The site on this Cellulomonas protein, which contains a bacterial bifunctional deaminase-reductase C-terminal domain, poses a problem of mixed chemistry. Aromatic side chains lie among charged, mostly acidic ones, so a binder must cover hydrophobic surface while finding partners for any polar groups it takes out of water. Here the binder is a 122-residue nanobody. All structures and binding outcomes below are computed, not measured.

Target sequence: MRTTVATVYASLDGVVDHPEKWSLPYFNEQAAAYQTDLLSRSDVLLQGRRTYEGFAPYWSTPSDDAYNDRMYEIPKVLISRTLTEGTWHNTTTVTDDPVAAVEKLRVDGDGHVLTYGFGSIAYALAEAGLLDEVHVWVHPVLARTAGPEDLMFSPGDQLVRFAHAGATTLDTGVTILRLVAEPRA

Starting nanobody: QVQLVESGGGLVQAGGSLRLSCAASGRTFFMYDLGWFRQAPGKERDIVAAIRRGSGRTYYADSVKGRFTISRDNAKNTVYLQMNSLKPEDTAVYYCNAELAHPNFPKPVTSWGQGTQVTVSS

Structure prediction before any mutation:
């Protein structure tokens, strides 16, 4: 059975959107190694339309780099009501329900169902008990966004709990927290 | 952000050669796709050559194939453009470009140098 993992960049003040505005000074060879290892242990990427549109132009061709070649080759499941299938290497489009899609993806294999960021897909999976791990990259920066749409926050009435499973500190001051979902009753 | 500084431009006679260099700041140079663009007076900025991260796979505009060579040195944080058999039509400001795509970013991060003038006299 596959493990569902979200990997997300966060500022100290909880900003998770547009991490390119503040995260790059903290990225080094240790960060690259961590994310390459995580991707190498992943069987499938789960992505929404926004991530898909940013991804596809840059990982539509192979190279001789392990990270890029895995991003090219890895099976991708696109959650979108608006994009038709067809032009991207190893992509399957699911038009409706990320919960149902992930239930099917988890049945086989031993690797990860990997998703980047922590938006509506990650929240839906967490509420359904289908998000097994979160890797939160805590950056030592106050991003100071002007609006709540950049924050990790999503309103709801269901509390979801995680246990601490480890921390990795990078030389740049980033702490990567590995959090595993607590069992549900 | 990566900062980019071009050098090596100048005046050269047709048939001559120049080597452009672009020095980059920061520890993430190895993650960037790199390129050279040029803009002649009154024209749009056009791609000349590009080199991918990792494999170092290259792209060249048809107008420069066989005459120009792009290369990178990750240890020196530098990308080069060797320009041979220069023609007056190659006269332009040459810009270094760096682009980083990451799955957590909604779009790639793009950085540009300030440019270096290349003038090829007939």
């Amino acid at each position: 059975m596959r493990t569902t993992v979200a990997t997300v960049y966060a500022s100290l003040d909880g900003v998770v959107d547009h991490p390119e505005k503040w995260s790059l000074p903290y990225f080094n060879e240790q960060a690259a190694a961590y994310q390459t290892d995580l991707l190498s242990r992943s069987d499938v990427l789960l992505q929404g339309r926004r991530t898909y549109e940013g991804f596809a132009p840059y990982w539509s061709t192979p190279s001789d780099d392990a990270y890029n070649d895995r991003m090219y080759e890895i099976p991708k499941v696109l959650i979108s009501r608006t994009l038709t299938e067809g032009t991207w290497h190893n992509t399957t489009t699911v038009t409706d329900d990320p919960v149902a899609a992930v239930e099917k993806l988890r049945v086989d294999g031993d690797g990860h169902v990997l998703t980047y960021g922590f938006g509506s897909i990650a929240y839906a999976l967490a509420e359904a008990g289908l998000l097994d791990e979160v890797h939160v990259w805590v950056h030592p920066v106050l991003a100071r966004t002007a609006g709540p749409e950049d924050l990790m926050f999503s309103p709801g009435d269901q509390l979801v709990r995680f246990a601490h499973a480890g921390a990795t500190t990078l030389d740049t001051g980033v702490t990567i927290l590995r959090l595993v979902a607590e069992p549900r009753a | 952000q990566v900062q980019l500084v071009e050098s090596g431009g100048g005046l050269v006679q047709a048939g001559g050669s120049l080597r452009l260099s672009c020095a980059a700041s920061g520890r993430t140079f190895f993650m960037y796709d790199l390129g050279w663009f040029r803009q002649a007076p009154g024209k749009e900025r056009d791609i000349v050559a590009a080199i991918r991260r990792g494999s170092g796979r290259t792209y060249y505009a048809d107008s420069v194939k066989g005459r120009f060579t792009i290369s990178r040195d990750n240890a020196k944080n530098t990308v080069y453009l060797q320009m041979n058999s220069l023609k007056p039509e190659d006269t332009a400001v040459y810009y270094c470009n760096a682009e980083l795509a990451h799955p957590n970013f909604p779009k790639p991060v793009t950085s540009w140098g300030q440019g270096t003038q290349v003038t090829v006299s007939s």

Each chain is numbered sequentially, without an antibody numbering scheme. Mutations are always in the binder, and each candidate is built on the current lead, initially the starting nanobody.

## Candidate 1: T28R

T28, in CDR1, rests against target F27. After T28R, the binder is predicted to hold the target more loosely than the current lead does. No reliable bound structure emerges, so the cause is unclear.

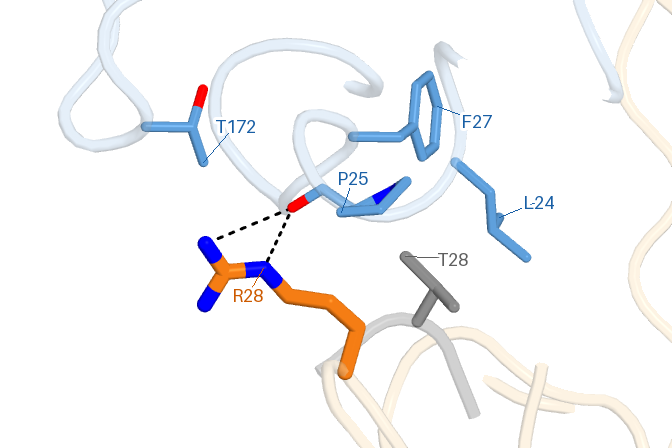
T28R near target L24, P25 and F27, with the old side chain gray, the new one orange and target residues blue. Each close-up shows one of several predicted models, with close polar atoms joined by dashes; the text counts only contacts that most of the models share.

## Candidate 2: L100V/N104E/P106D

In CDR3, L100 touches target L24, N104 touches Y116, and P106 meets H18, E20 and R50. Together, the mutations strengthen the predicted association, and this candidate becomes the current lead.

V100 still touches L24. E104 lies against target V8, Y9, Y116 and G117 and hydrogen-bonds to the Y9 backbone. D106 hydrogen-bonds to target H18 and forms a salt bridge with R50, although acidic D17 and E20 are close. Both carboxylates thus find polar partners, which plausibly helps, but their contributions cannot be separated.

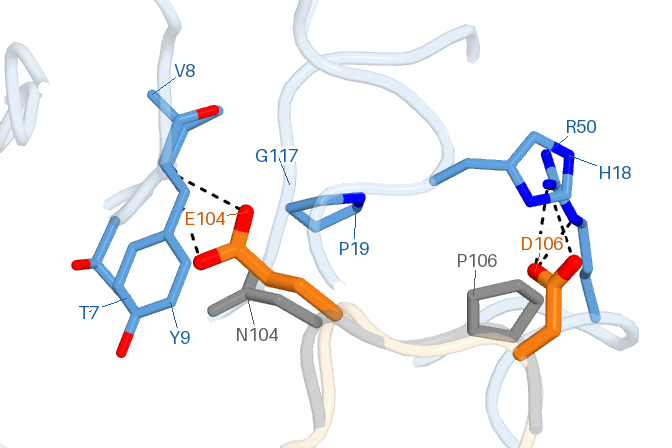
N104E and P106D with target Y9, H18, R50 and G117.

## Candidate 3: T28Y/H102G/E104N

T28 touches target F27, while in CDR3, H102 hydrogen-bonds to target Y9 and Q35, and E104 to the Y9 backbone. The prediction is that these mutations reduce binding. The bound arrangement is uncertain, but removing both the histidine ring and the carboxylate probably costs hydrogen bonds.

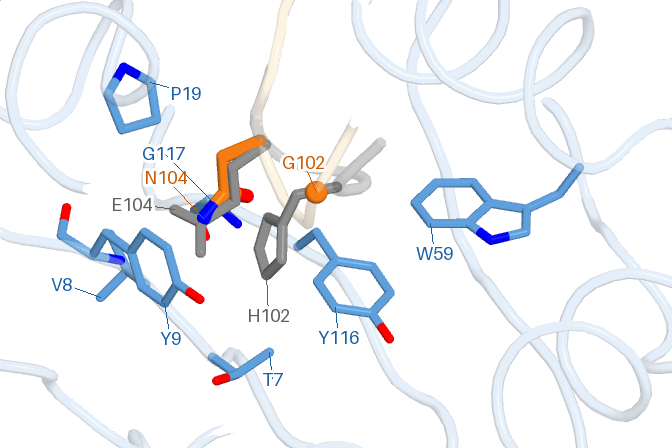
E104N and H102G with target Y9, W59 and Y116.

## Candidate 4: M31I/D106S/K107E

M31 in CDR1 contacts target F27, D106 pairs with R50, and K107 in CDR3 grazes G54 and F55. This candidate is predicted to bind about as well as the current lead, which is retained.

I31 keeps the F27 contact, and E107 remains peripheral. S106 gives up the salt bridge but hydrogen-bonds to target H18 and E20. These bonds, with less repulsion from nearby acids, may compensate.

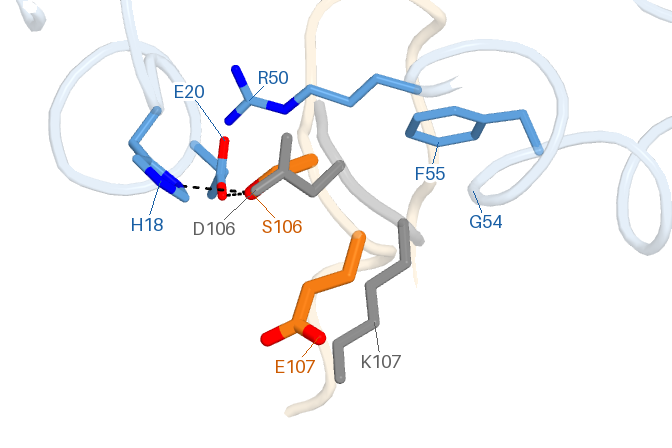
D106S and K107E with target H18, E20, R50 and F55.

## Candidate 5: R53K/P108V

R53 in CDR2 forms a salt bridge with target D65 and a hydrogen bond with N68; P108 in CDR3 lies against target F55 and Y58. When both mutations are introduced, predicted binding holds steady, and neither is kept. K53 only brushes its partners and V108 retains just Y58, suggesting that the lost contacts contribute little.

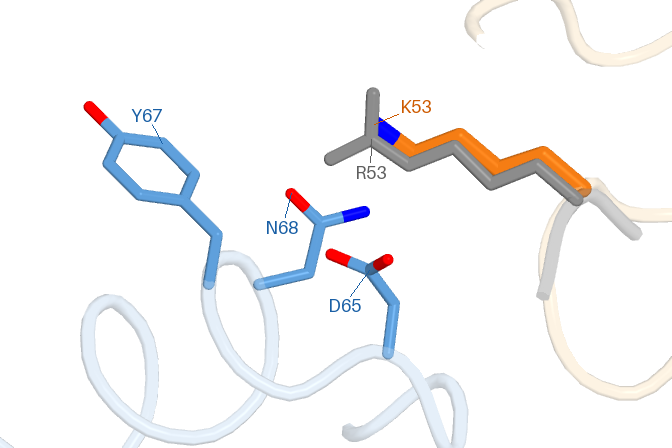
R53K with target D65, Y67 and N68.

## Candidate 6: E104L/K107W

E104 bonds to the target's Y9 backbone, whereas K107 scarcely reaches G54 and F55. With these mutations in place, the binder is expected to underperform the current lead.

L104 still fits against the target's strands, and W107 gains contact with target H18 and E20. A leucine side chain cannot hydrogen-bond, however, which may explain the decline, along with the lost bond from binder H102 to target Q35.

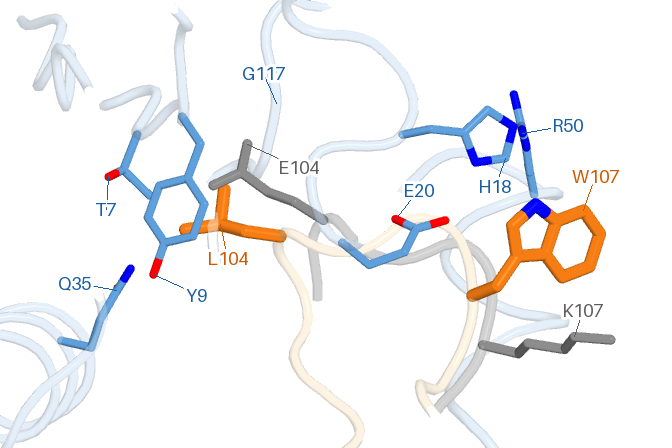
E104L and K107W with target Y9, H18, E20 and Q35.

## Candidate 7: T28E

T28 sits against target F27. After T28E, the modelled binder grips the target more tightly, and it becomes the current lead.

E28 now leans on target L24. Since arginine here fared worse, negative charge may be preferred, but E28 makes no salt bridge and the contacts do not explain the gain.

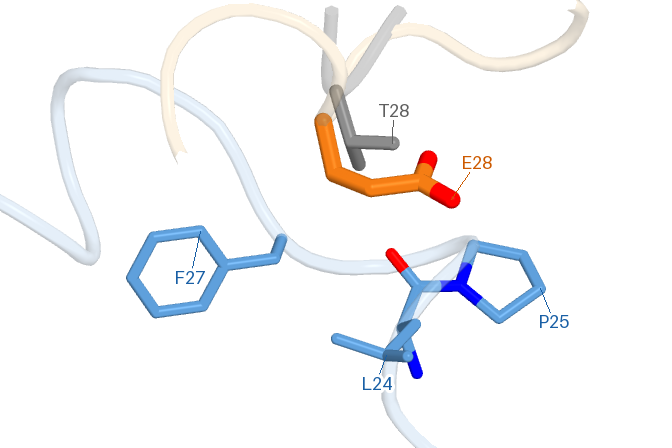
T28E with target L24, P25 and F27.

## Candidate 8: M31F/G54K/H102D

M31 touches target F27, G54 in CDR2 skims D65, and H102 bonds to Y9 and Q35 while contacting Y116. Relative to the current lead, the mutations greatly weaken the predicted association.

Yet F31 spreads over more of the target, and K54 forms a salt bridge with D65. D102 keeps both hydrogen-bond partners but loses Y116. Placing a second carboxylate near binder E104, among aromatic rings, may cost more than the added contacts repay.

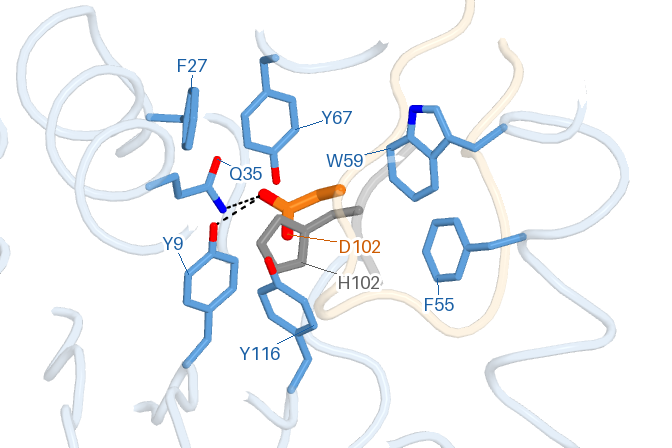
H102D with target Y9, Q35 and Y116.

## Candidate 9: E104K

E104 nestles among target V8, Y9, Y116 and G117. This single mutation is predicted to reduce binding sharply, and it yields no dependable complex. Glutamate can accept a hydrogen bond from a backbone NH, whereas the longer, positive lysine cannot, a likely reason for the loss.

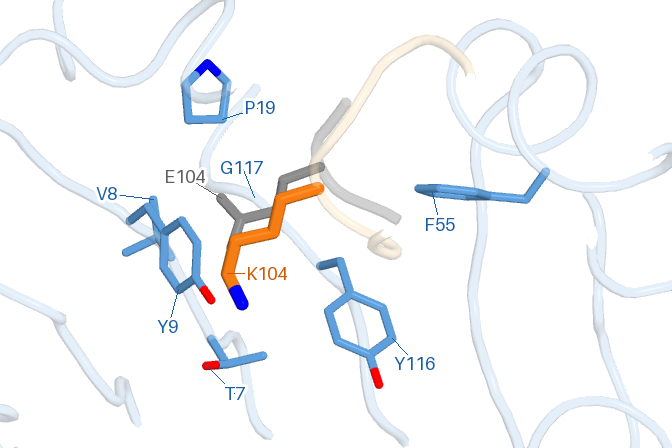
E104K with target V8, Y9, Y116 and G117.

## Candidate 10: R57I/D106P/V109T

R57 in CDR2 pairs with target D64; in CDR3, D106 engages H18 and R50, and V109 touches E20. Versus the current lead, this candidate is computed to bind worse.

I57 rests on target S63 and D64, P106 on H18 and E20, and T109 hardly reaches E20. Exchanging salt bridges for simple contact probably contributes, though no mutation is isolated.

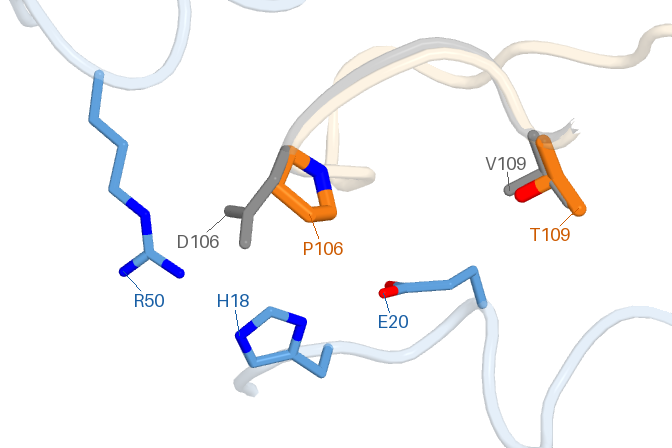
D106P and V109T with target H18, E20 and R50.

## Candidate 11: F105I

F105, in CDR3, lies among target P19, E20, L24 and F55. When F105I is introduced, predicted binding declines. I105 no longer reaches L24, and binder H102 loses its hydrogen bond to target Y9. The smaller, branched side chain apparently cannot span this patch as the ring does.

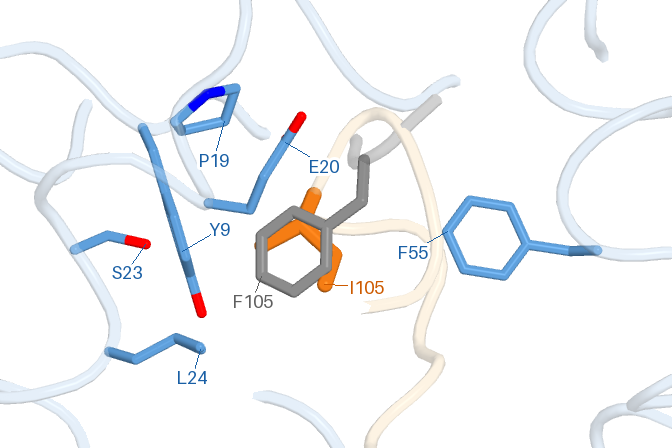
F105I with target P19, E20, L24 and F55.

## Candidate 12: R27G/P103M/K107N

R27 in CDR1 bonds to the target's P25 backbone and touches F27 and T172. P103 in CDR3 sits against target W59, M71 and Y116, while K107 makes little contact. With these mutations, the binder is expected to fall far short of the current lead.

G27 has no stable contact, N107 stays marginal, and M103 extends to target F55 and W88. Losing both the arginine's contacts and proline's restraint on the loop may outweigh that extra reach.

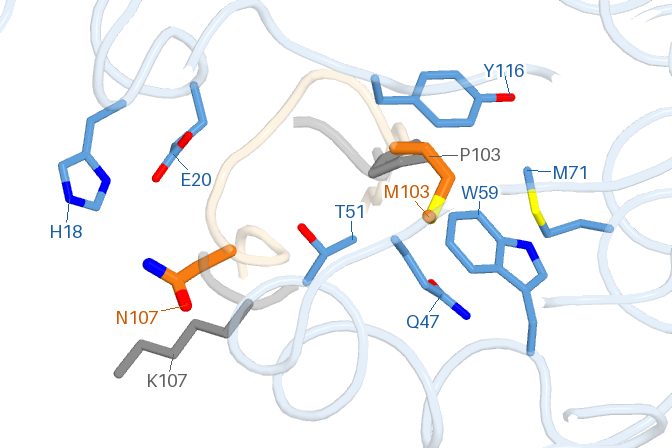
P103M and K107N with target H18, W59, M71 and Y116.

## Candidate 13: R27S/G54H/E104V

R27 and E104 bond to the target backbone at P25 and Y9, respectively, and G54 grazes target D65. After these mutations, the binder is predicted to hold on more loosely than the current lead. H54 gains contact with D65, but S27 and V104 forfeit their backbone bonds, a plausible net loss.

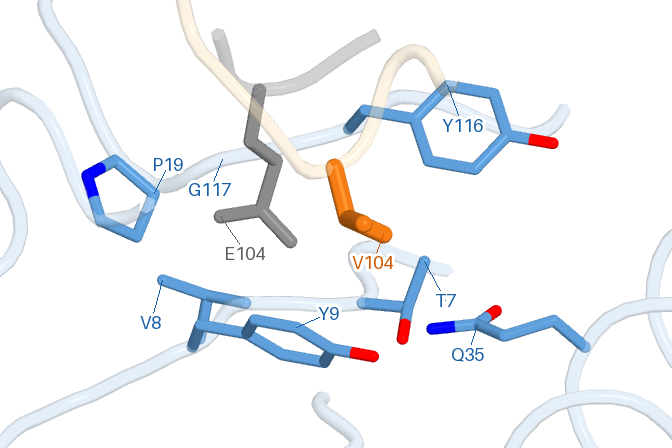
E104V with target V8, Y9, Y116 and G117.

## Candidate 14: E99P/D106G

E99, early in CDR3, touches target Y58, and D106 engages target H18 and R50. Relative to the current lead, the pair severely weakens the computed association. The binder cannot be placed with confidence; proline's constraint and glycine's flexibility may each disturb the loop's shape.

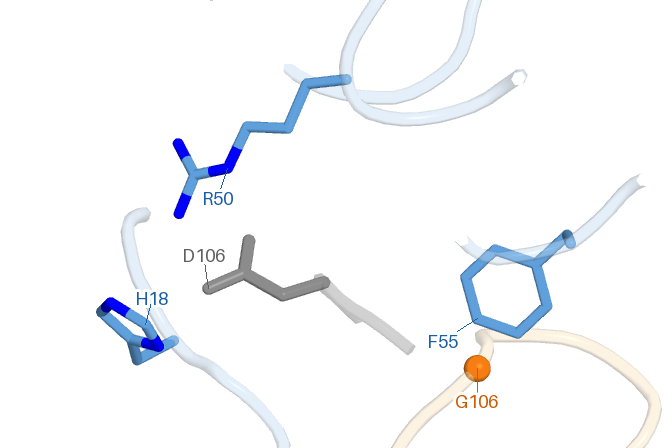
D106G, overlaid on the current lead's pose, with target H18, R50 and F55.

## Candidate 15: F30N/D33F/P103F

In CDR1, F30 covers target F27, N28, E29 and A32, and D33 hydrogen-bonds to Y58; P103 adjoins target W59, M71 and Y116. The prediction is a large reduction in binding. Without a trustworthy structure, lost CDR1 contacts and crowding by F103 are both possible causes.

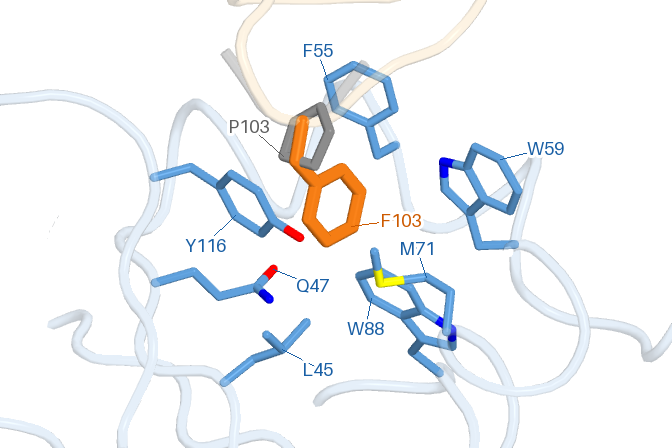
P103F with target F55, W59, M71 and Y116.

## Candidate 16: S55L/R57Y/F105Y

In CDR2, S55 hydrogen-bonds to the backbone of target D64, and R57 pairs with its carboxylate. F105 covers the target patch around L24. Versus the current lead, this candidate is predicted to bind worse.

Y105 keeps the ring's contacts and adds a hydrogen bond to target S23. However, L55 loses the backbone bonds, and Y57 replaces the salt bridge with a hydrogen bond, so a weaker hold on D64 may be responsible.

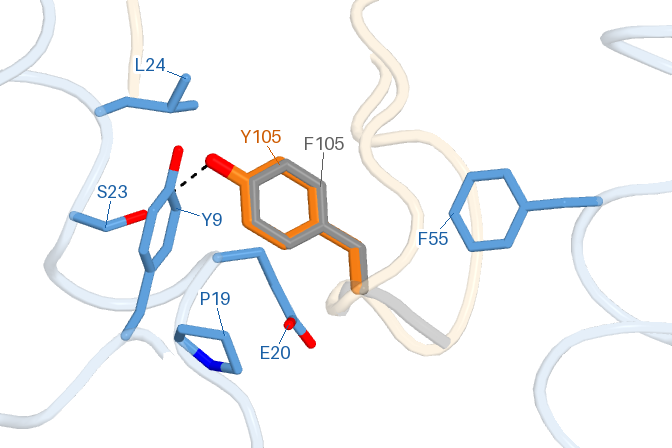
F105Y with target P19, S23, L24 and F55.

## Candidate 17: E28Y/F30L/E104D

E28 touches target L24, F30 covers F27 through E29 plus A32, and E104 fits against the strands. When these mutations are introduced, predicted binding declines steeply.

Y28 shifts to target P25 and Y26, and L30 retains only E29. D104 bonds to the target backbone at Y9 and G117 but fits closely only against Y116. The smaller side chains at 30 and 104 may fill their sites poorly, and the favorable E28 is also gone.

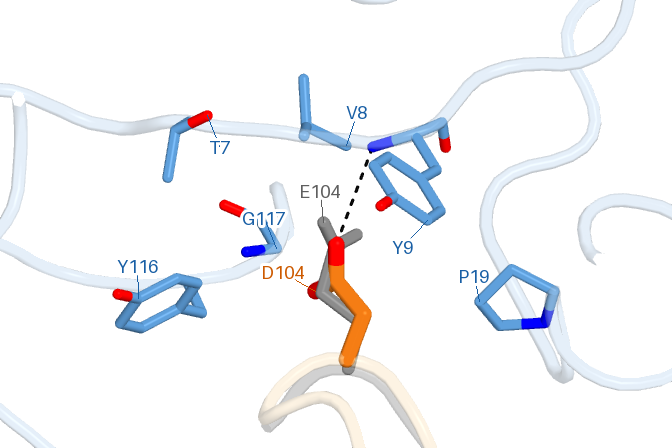
E104D with target V8, Y9, Y116 and G117.

## Candidate 18: M31I/S55R

M31 contacts target F27, and S55 bonds to the backbone of target D64. With both mutations in place, the binder is predicted to outbind the current lead, and replaces it.

I31 stays on F27, and R55 preserves the backbone-to-backbone bond with D64. Binder R57 gains a bond to the target's P62 backbone, while H102 loses its bond to target Y9. Extra positive charge may suit the acidic D64 and D65, but R55 forms no salt bridge, and neither mutation is tested alone.

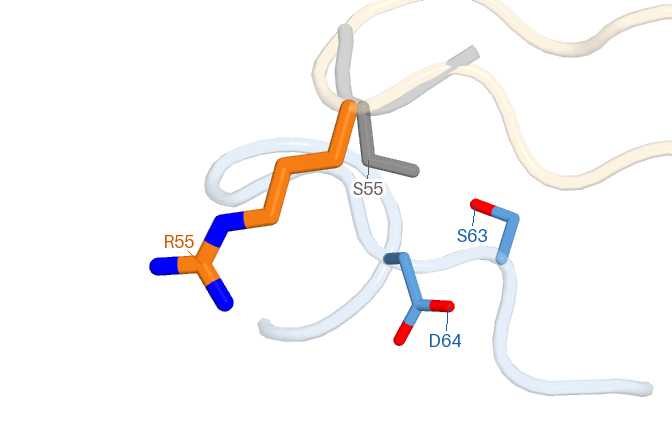
S55R with target S63 and D64.

## The resulting design

The best design is candidate 18, which carries T28E/M31I/S55R/L100V/N104E/P106D. Its interface is modelled with confidence, and it is predicted to bind far better than the starting nanobody.

Final sequence: QVQLVESGGGLVQAGGSLRLSCAASGREFFIYDLGWFRQAPGKERDIVAAIRRGRGRTYYADSVKGRFTISRDNAKNTVYLQMNSLKPEDTAVYYCNAEVAHPEFDKPVTSWGQGTQVTVSS

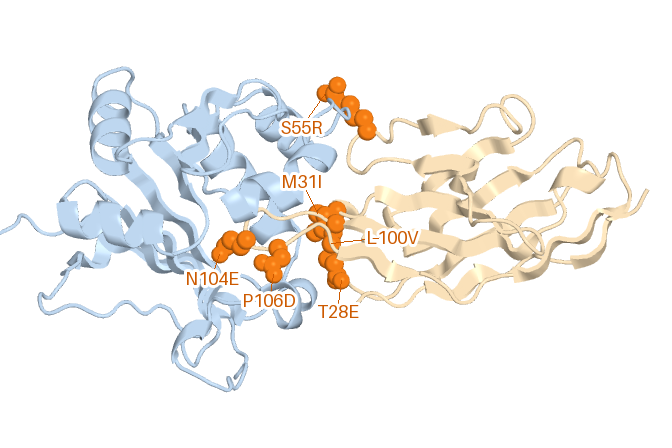
The final complex, with the target pale blue, the binder pale orange and side chains that differ from the start as orange spheres.

## What the target wants

The predictions favor a CDR3 that combines close fit with polar pairing. The clearest evidence supports glutamate at 104, reaching the target's Y9 backbone, and phenylalanine at 105, spanning P19, L24 and F55. Combined mutations also point to histidine at 102, proline at 103, and a hydrogen-bonding residue at 106, either aspartate or possibly serine.

In CDR1, the predictions favor glutamate at 28 and, less directly, arginine at 27 and phenylalanine at 30. In CDR2, they lean toward arginines at 55 and 57, beside target D64. Binder positions 31, 53 and 108 appear to tolerate modest changes.

The changes to avoid on this evidence are lysine at 104 above all, arginine at 28 and isoleucine at 105. Nonpolar residues at 104 and bulky ones at 103 also appear only in candidates with weaker predicted binding, even where they touch new parts of the target.